# Reading a nanobody interface, swap by swap

The target is a DUF3168 domain-containing protein, possibly just one domain of it: MNEDNIYALLSPLAEGRVYPYVAPLGSDGKPSVSPPWIIFSIVDDVSADVLCGQAESRVSVQVDVYATTITESRSLRDLALASLKQLNPTEVVKIPGYEPDYRLYRATLDFKVTP

The starting design is a 117-residue nanobody: QVQLQESGGGLVQPGGSLRLSCAASGSISPNDLAGWYRQAPGKQREPVAISVSVDDSDYAEPVKGRFTISRDNAQNKVYLQMNSLKPEDTAVYYCWLLDPSRLQLSWGQGTQVTVSS

In silico complex, binder last:
């Protein structure tokens, strides 16, 4: 599982304004795209080694939805979770937020996937 | 790449119902994602509904409880049943289909839905 797989599953959302790690930036260092947009990040997460074997590798994925209203951010985050269901996400956490630098609401989805 | 053709749009009074249909030119796999977007005049496209599988779907908040997405993989069709329509549902509705194994996203041409007295 890699960035291309997550991008493809999310790509029907936000008119394709779906980006790994960082949104496109303008010359002022701020996002150059209009909300809503979606950021996703993949982090390897090694929970524990098993005796006499390889560690069970889990991947942590974070999805951040930025939108102008709370309702839009929450709705799009929930659709993102639906789009990702075939990855069999576990330990799903939904985190609301607000990004004052962008003046946007952020709806975050954290989950784990076993590759 | 699969081609998609929407139908079933039209003019309807508030509180009315319409059923949109989306015909795919090729097979719809059980693992394909399908969905509907809409675009009102002067606004960005917004998601409406997503079908994860025949029995698993989800909806954008403004349409929950009123709209139902379904699909018939054997007939290569995706549907959107729209009940209790409101003027704010006026938009062009686009069907889409994602083949995640090939990383391919296909869009339809859109069908106009107008909800007006």
């Amino acid at each position: 599982m890699n960035e291309d797989n997550i991008y493809a599953l999310l790509s029907p959302l936000a008119e394709g304004r779906v980006y790994p790690y960082v949104a496109p930036l303008g010359s002022d260092g701020k996002p150059s795209v209009s909300p809503p947009w979606i950021i996703f990040s993949i982090v390897d997460d090694v929970s524990a080694d098993v005796l006499c074997g390889q560690a069970e590798s889990r991947v942590s994925v974070q999805v951040d939805v930025y939108a102008t209203t709370i309702t839009e951010s929450r709705s799009l985050r929930d659709l993102a979770l639906a789009s990702l269901k075939q990855l069999n996400p576990t330990e799903v956490v939904k985190i609301p937020g607000y990004e004052p630098d962008y003046r946007l609401y952020r709806a975050t989805l954290d989950f784990k996937v076993t590759p | 790449q699969v081609q998609l053709q929407e139908s079933g749009g039209g003019l309807v009074q508030p509180g009315g119902s319409l059923r949109l249909s989306c015909a795919a030119s090729g097979s719809i796999s059980p693992n394909d994602l399908a969905g509907w977007y809409r675009q009102a005049p002067g606004k960005q496209r917004e998601p409406v509904a997503i079908s994860v599988s025949v029995d698993d779907s989800d909806y954008a908040e403004p349409v929950k409880g009123r709209f139902t997405i379904s699909r018939d993989n054997a007939q290569n069709k995706v549907y959107l049943q729209m009940n209790s329509l409101k003027p704010e549902d006026t938009a062009v509705y686009y069907c889409w289909l994602l083949d995640p194994s090939r990383l391919q996203l296909s869009w339809g041409q859109g069908t106009q839905v107008t909800v007006s007295s």

Numbering runs sequentially along each chain, without an antibody scheme. All structures and binding effects here are a prediction model's plausible guesses, not measurements.

The nanobody uses both its CDR loops and its framework. CDR3 lies against the target's helical Ala8, Leu9 and Ser11 and the adjoining Pro12. Framework Tyr37 hydrogen-bonds to the backbone of the target's Pro12–Glu15 loop. CDR1 and CDR2 meet the helical surface from Leu79 to Gln86, where binder Asp56 forms a salt bridge with target Lys85.

Each design is built on the baseline, the best design so far.

## 1. L33V

What happens when Leu33 in CDR1 shortens to valine?

Result: The design ranks far lower, with no reliable placement on the target. Leu33 touches target Leu9 and Ser83, and valine may be too short to bridge them.

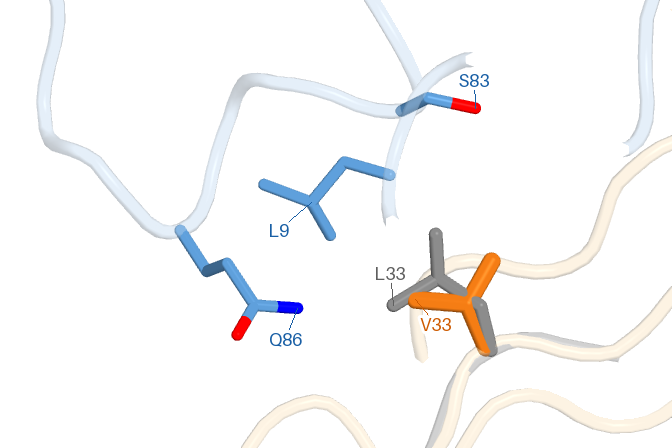
L33V near target Leu9, Ser83 and Gln86, with the old side chain gray, the new one orange and target residues blue. Throughout, dashed lines are the polar contacts of just the one model drawn; a bond that most other predictions lack is treated as absent in the text.

## 2. D58L + L103K

How does leucine at CDR2 position 58 fare alongside lysine at CDR3 position 103?

Result: Computed binding drops sharply, and the pose becomes uncertain. In the baseline, Asp58 rests on target Leu79, and Leu103 on target Ala8. This pair alone cannot show which swap matters.

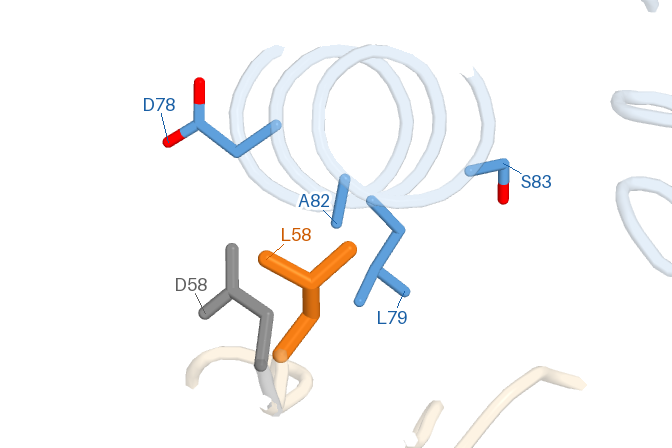
D58L, overlaid on the baseline pose, near target Asp78, Leu79, Ala82 and Ser83.

## 3. I50T + V52I

What if CDR2 takes a small polar residue at 50 and a larger hydrophobic one at 52?

Result: It ranks much lower and finds no dependable pose. Ile50 meets target Ser83, while Val52 meets target Ala82 and Lys85. Lost hydrophobic surface or crowding could be responsible.

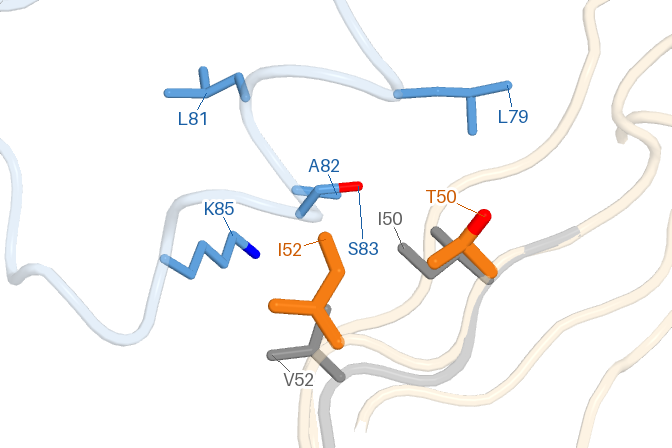
I50T + V52I, overlaid on the baseline pose, near target Leu79, Ala82, Ser83 and Lys85.

## 4. I50E + D58S

Can CDR2's negative charge move from 58 to 50?

Result: Computed binding falls steeply, leaving the docking uncertain. The original residues touch target Ser83 and Leu79. Burying glutamate there could be costly, but its effect is not separated from serine's.

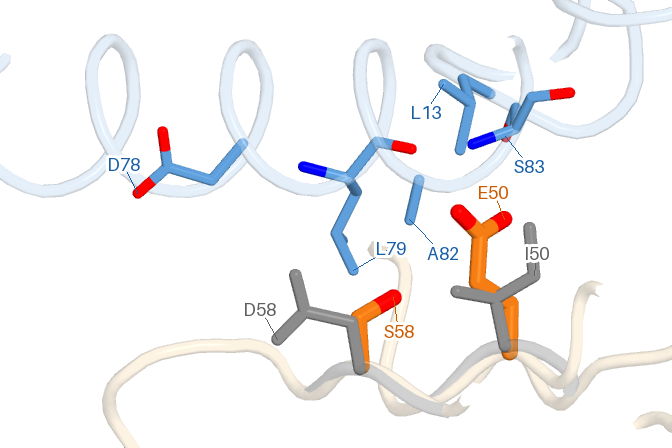
I50E + D58S, overlaid on the baseline pose, near target Leu79, Ala82 and Ser83.

## 5. L103K

What does lysine at CDR3 position 103 do alone?

Result: The design ranks higher and becomes the baseline. Lysine keeps leucine's contact with target Ala8 and also reaches target Asp4, whose opposite charge plausibly suits it. This points to D58L as the likely problem in design 2.

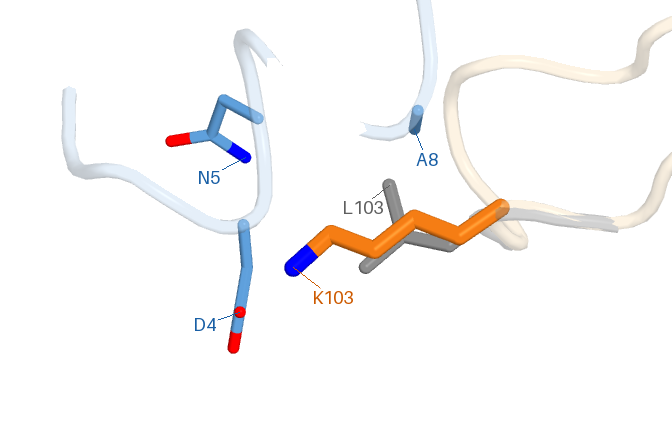
L103K near target Asp4, Asn5 and Ala8.

## 6. I50L

Is leucine interchangeable with isoleucine at CDR2 position 50?

Result: Computed binding goes down. Leucine keeps the contact with target Ser83 and adds Leu79 and Ala82, so the contacts do not explain the decline.

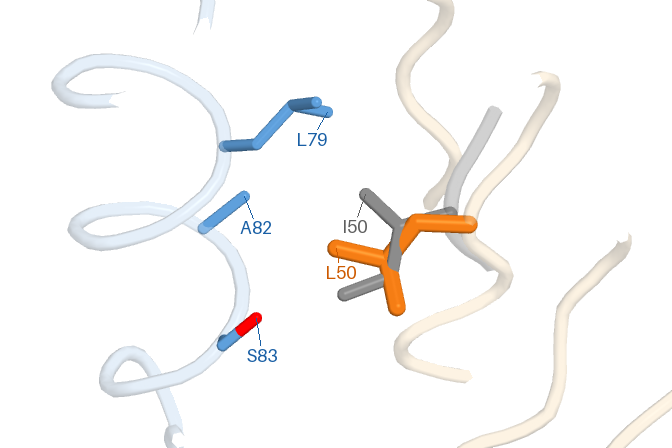
I50L near target Leu79, Ala82 and Ser83.

## 7. L98V

How does valine compare with Leu98 in CDR3?

Result: Valine ranks lower. In the baseline, leucine touches target Leu9 and Pro12, whereas valine reaches only Pro12. This hydrophobic patch seems to need the longer side chain.

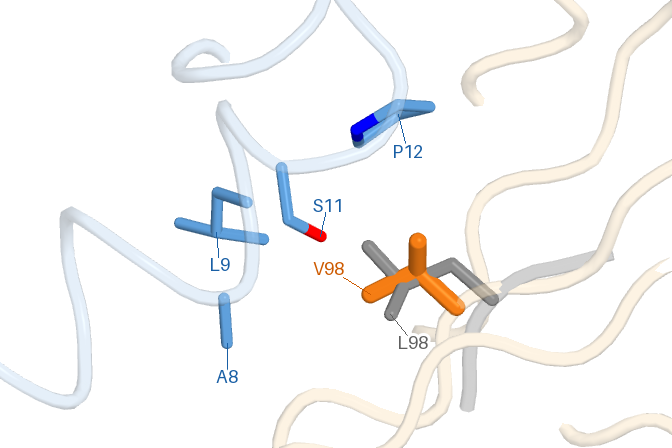
L98V near target Ala8, Leu9, Ser11 and Pro12.

## 8. Y59S

What follows when CDR2's aromatic Tyr59 becomes serine?

Result: The ranking hardly moves, and the baseline stays. Tyrosine only grazes target Ser75 and Leu79, and serine still brushes Leu79, suggesting the ring contributes little.

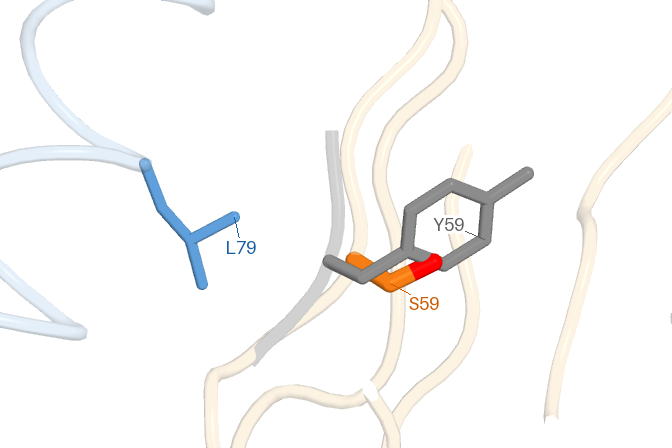
Y59S near target Leu79.

## 9. N31T

Does threonine in place of CDR1's Asn31 make a difference?

Result: Computed binding holds about level, so Asn31 is kept. Both residues hydrogen-bond to target Gln86 through their own backbone, which probably makes the side chain secondary.

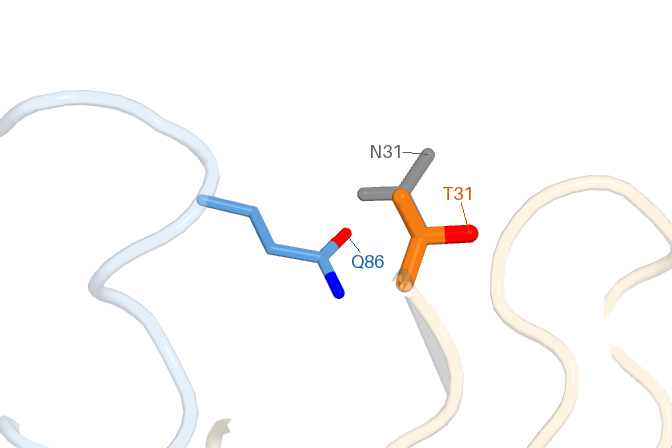
N31T near target Gln86.

## 10. D56N + L98E

What if CDR2 loses a negative charge and CDR3 gains one?

Result: The design ranks far lower, with no trustworthy pose. Neutral asparagine cannot keep Asp56's salt bridge to target Lys85, and glutamate replaces the leucine lying on target Leu9 and Pro12. Either could hurt.

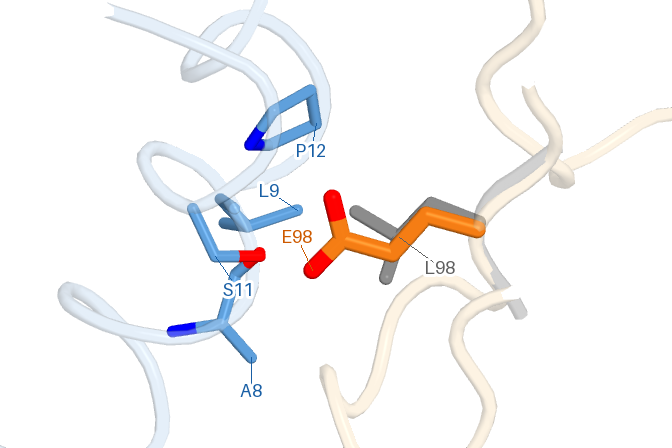
L98E, overlaid on the baseline pose, near target Ala8, Leu9, Ser11 and Pro12.

## 11. L98D + K103T

How does CDR3 respond to aspartate at 98 and threonine at 103?

Result: Computed binding plunges, and the placement is unresolved. Aspartate seems ill suited to target Leu9 and Pro12, while threonine lacks lysine's reach and charge for target Asp4. Their separate effects are unknown.

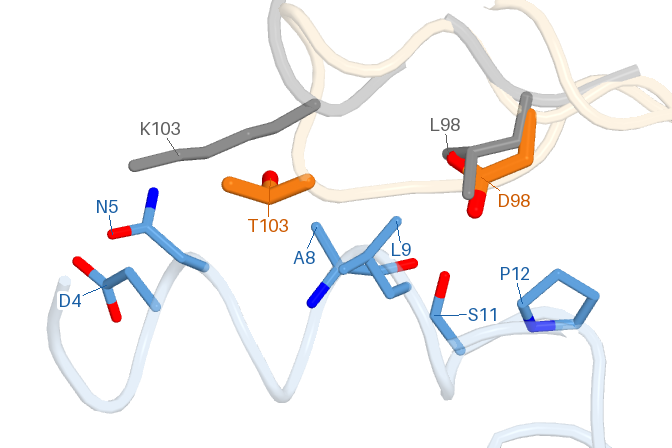
L98D + K103T, overlaid on the baseline pose, near target Asp4, Ala8, Leu9 and Pro12.

## 12. L98N

What about uncharged, polar asparagine at CDR3 position 98?

Result: It ranks far below the baseline. Asn98 keeps target Pro12 and hydrogen-bonds to the backbone of target Ala8, but loses Leu9. Other contacts shift: binder Lys103 forms a salt bridge with target Asp4, and binder Pro100 moves from target Gln86 to Ala8. The new polar bonds apparently cannot replace leucine's hydrophobic packing.

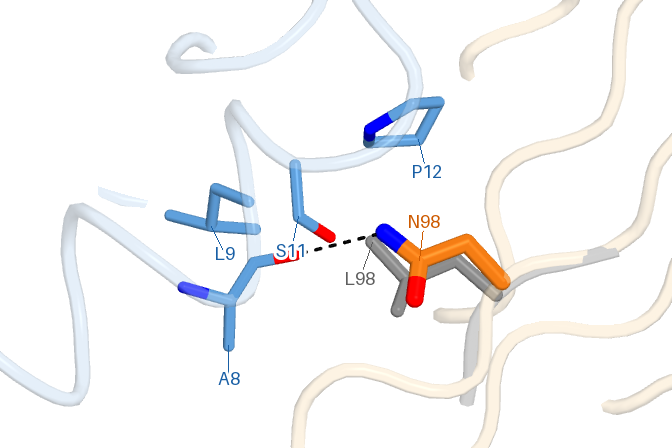
L98N near target Ala8, Leu9, Ser11 and Pro12.

## 13. D58N

What happens when CDR2's Asp58 becomes its neutral amide?

Result: Computed binding is essentially unchanged, and the baseline stands. Residue 58 shifts from target Leu79 to Ala82, binder Ile50 shifts from target Ser83 to Leu79, and binder Tyr37 gains hydrogen bonds to the target loop. The charge appears dispensable.

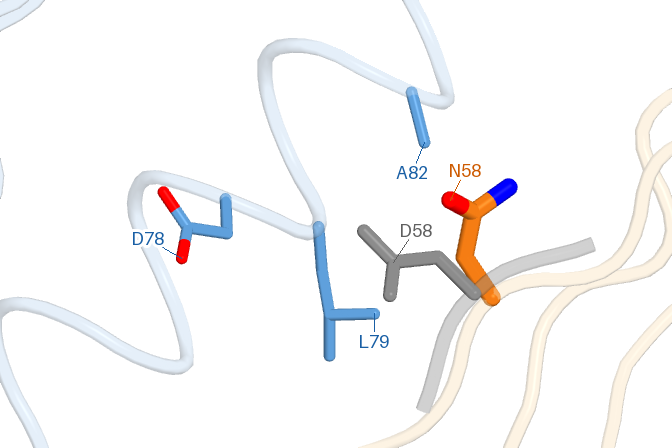
D58N near target Asp78, Leu79 and Ala82.

## 14. P30S + A34L

How does CDR1 take a more flexible residue at 30 and a bulkier one at 34?

Result: The design ranks about the same and is not carried forward. Neither position touches the target consistently, before or after. Binder Val52 loses its contact with target Lys85 at no evident net cost.

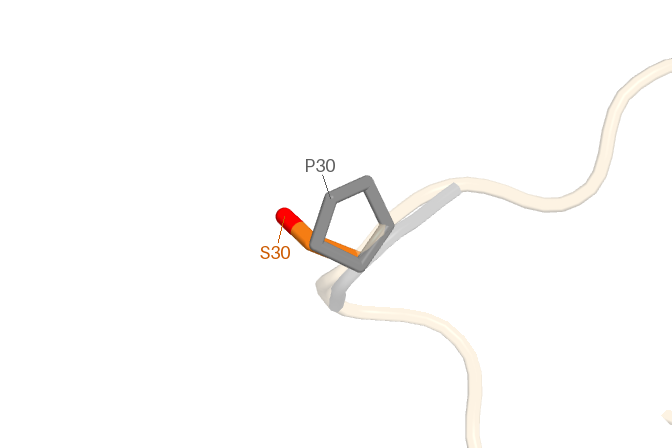
P30S, with no target residue near enough to be drawn.

## 15. V52P

What does proline do at CDR2 position 52?

Result: Computed binding goes down. Proline keeps target Ala82 but loses Lys85, while binder Tyr37 gains hydrogen bonds to the target loop. Design 14 tolerates losing that Lys85 contact, so proline's backbone constraint may be the cause.

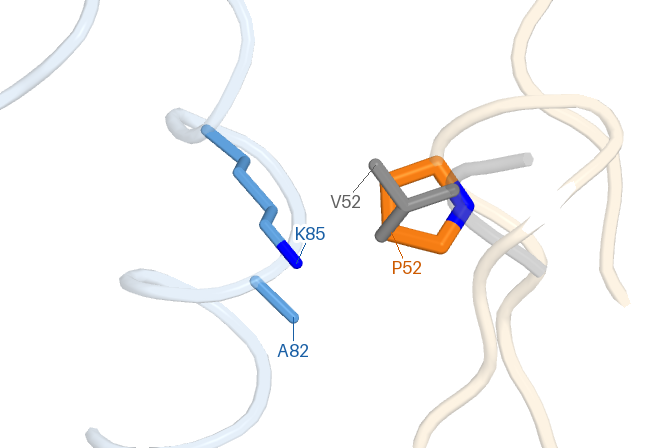
V52P near target Ala82 and Lys85.

## 16. L33N + I50K

What if CDR1's Leu33 turns polar and CDR2's Ile50 turns positive?

Result: This pair ranks much lower, and no convincing pose emerges. Both original side chains rest on target Ser83. Replacing them probably removes a shared hydrophobic cover, though neither swap is isolated.

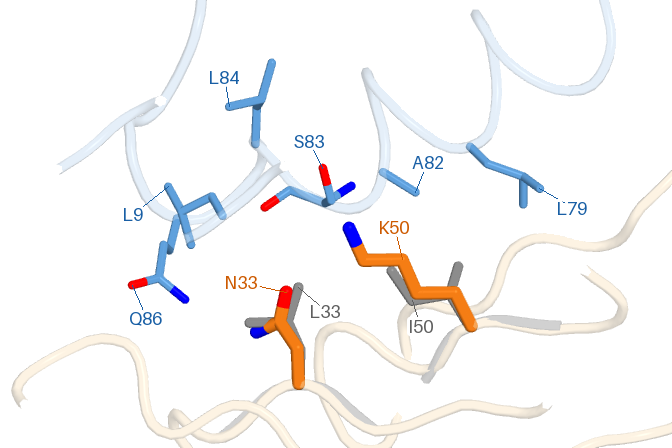
L33N + I50K, overlaid on the baseline pose, near target Leu9, Leu79, Ser83 and Gln86.

## 17. D58I

How does isoleucine fare at CDR2 position 58?

Result: Computed binding falls sharply, with the pose left in doubt. Although Asp58 touches the hydrophobic target Leu79, isoleucine's branched, nonpolar bulk may fit poorly here, echoing leucine in design 2.

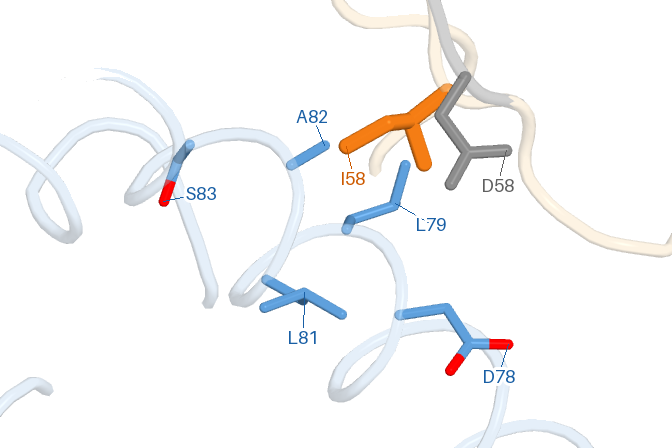
D58I, overlaid on the baseline pose, near target Asp78, Leu79, Ala82 and Ser83.

## 18. D58A + Q104E

What comes of alanine at CDR2 position 58 with glutamate at CDR3 position 104?

Result: The design ranks higher and becomes the baseline. Alanine only skims target Leu79 and Ala82, and binder Ile50 moves from target Ser83 onto Leu79. Position 104 has no lasting target contact either way. Alanine may ease the fit, but neither swap can be credited alone, and Ile50 shifts similarly in design 13 without benefit.

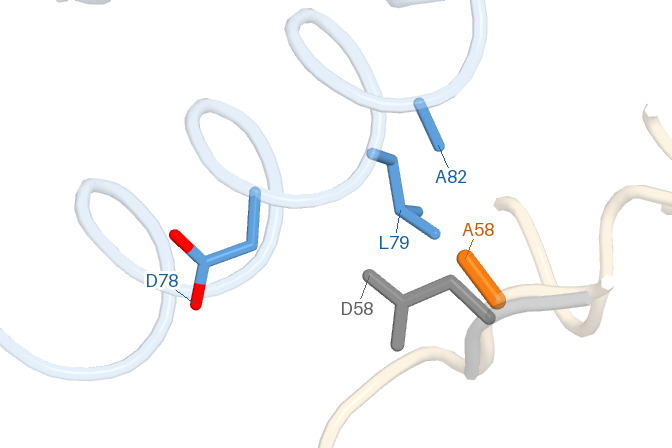
D58A near target Asp78, Leu79 and Ala82.

## What the target wants from a binder

The best design carries D58A + L103K + Q104E, ranks far higher than the start and has a confidently predicted interface.

Its sequence: QVQLQESGGGLVQPGGSLRLSCAASGSISPNDLAGWYRQAPGKQREPVAISVSVDDSAYAEPVKGRFTISRDNAQNKVYLQMNSLKPEDTAVYYCWLLDPSRKELSWGQGTQVTVSS

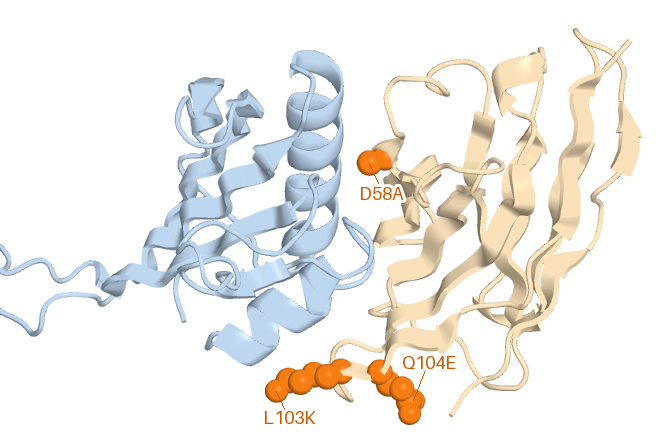
The final complex, with the target pale blue, the binder pale orange and side chains that differ from the start as orange spheres.

The predictions favor hydrophobic side chains of particular shapes: binder Leu98 on target Leu9 and Pro12, Leu33 on target Ser83, Ile50 on target Leu79, and Val52 on target Ala82 and Lys85. They also favor a long, positive side chain at binder position 103, near target Asp4. At 58, aspartate and asparagine are comparable, and alanine is favored when paired with Glu104. Binder positions 31 and 59 tolerate the swaps tried, as do 30 and 34 together.

Other contacts persist without being tested individually: binder Asp56's salt bridge to target Lys85, Tyr37's hydrogen bonds to the target loop, and Trp96 and Leu105 against target Pro12.

The predictions argue against shortening Leu33 or Leu98, making 98 polar, and placing leucine at 50, proline at 52 or bulky hydrophobic residues at 58. Polar or charged residues at 33 and 50 also look unfavorable, though they appear only in paired swaps.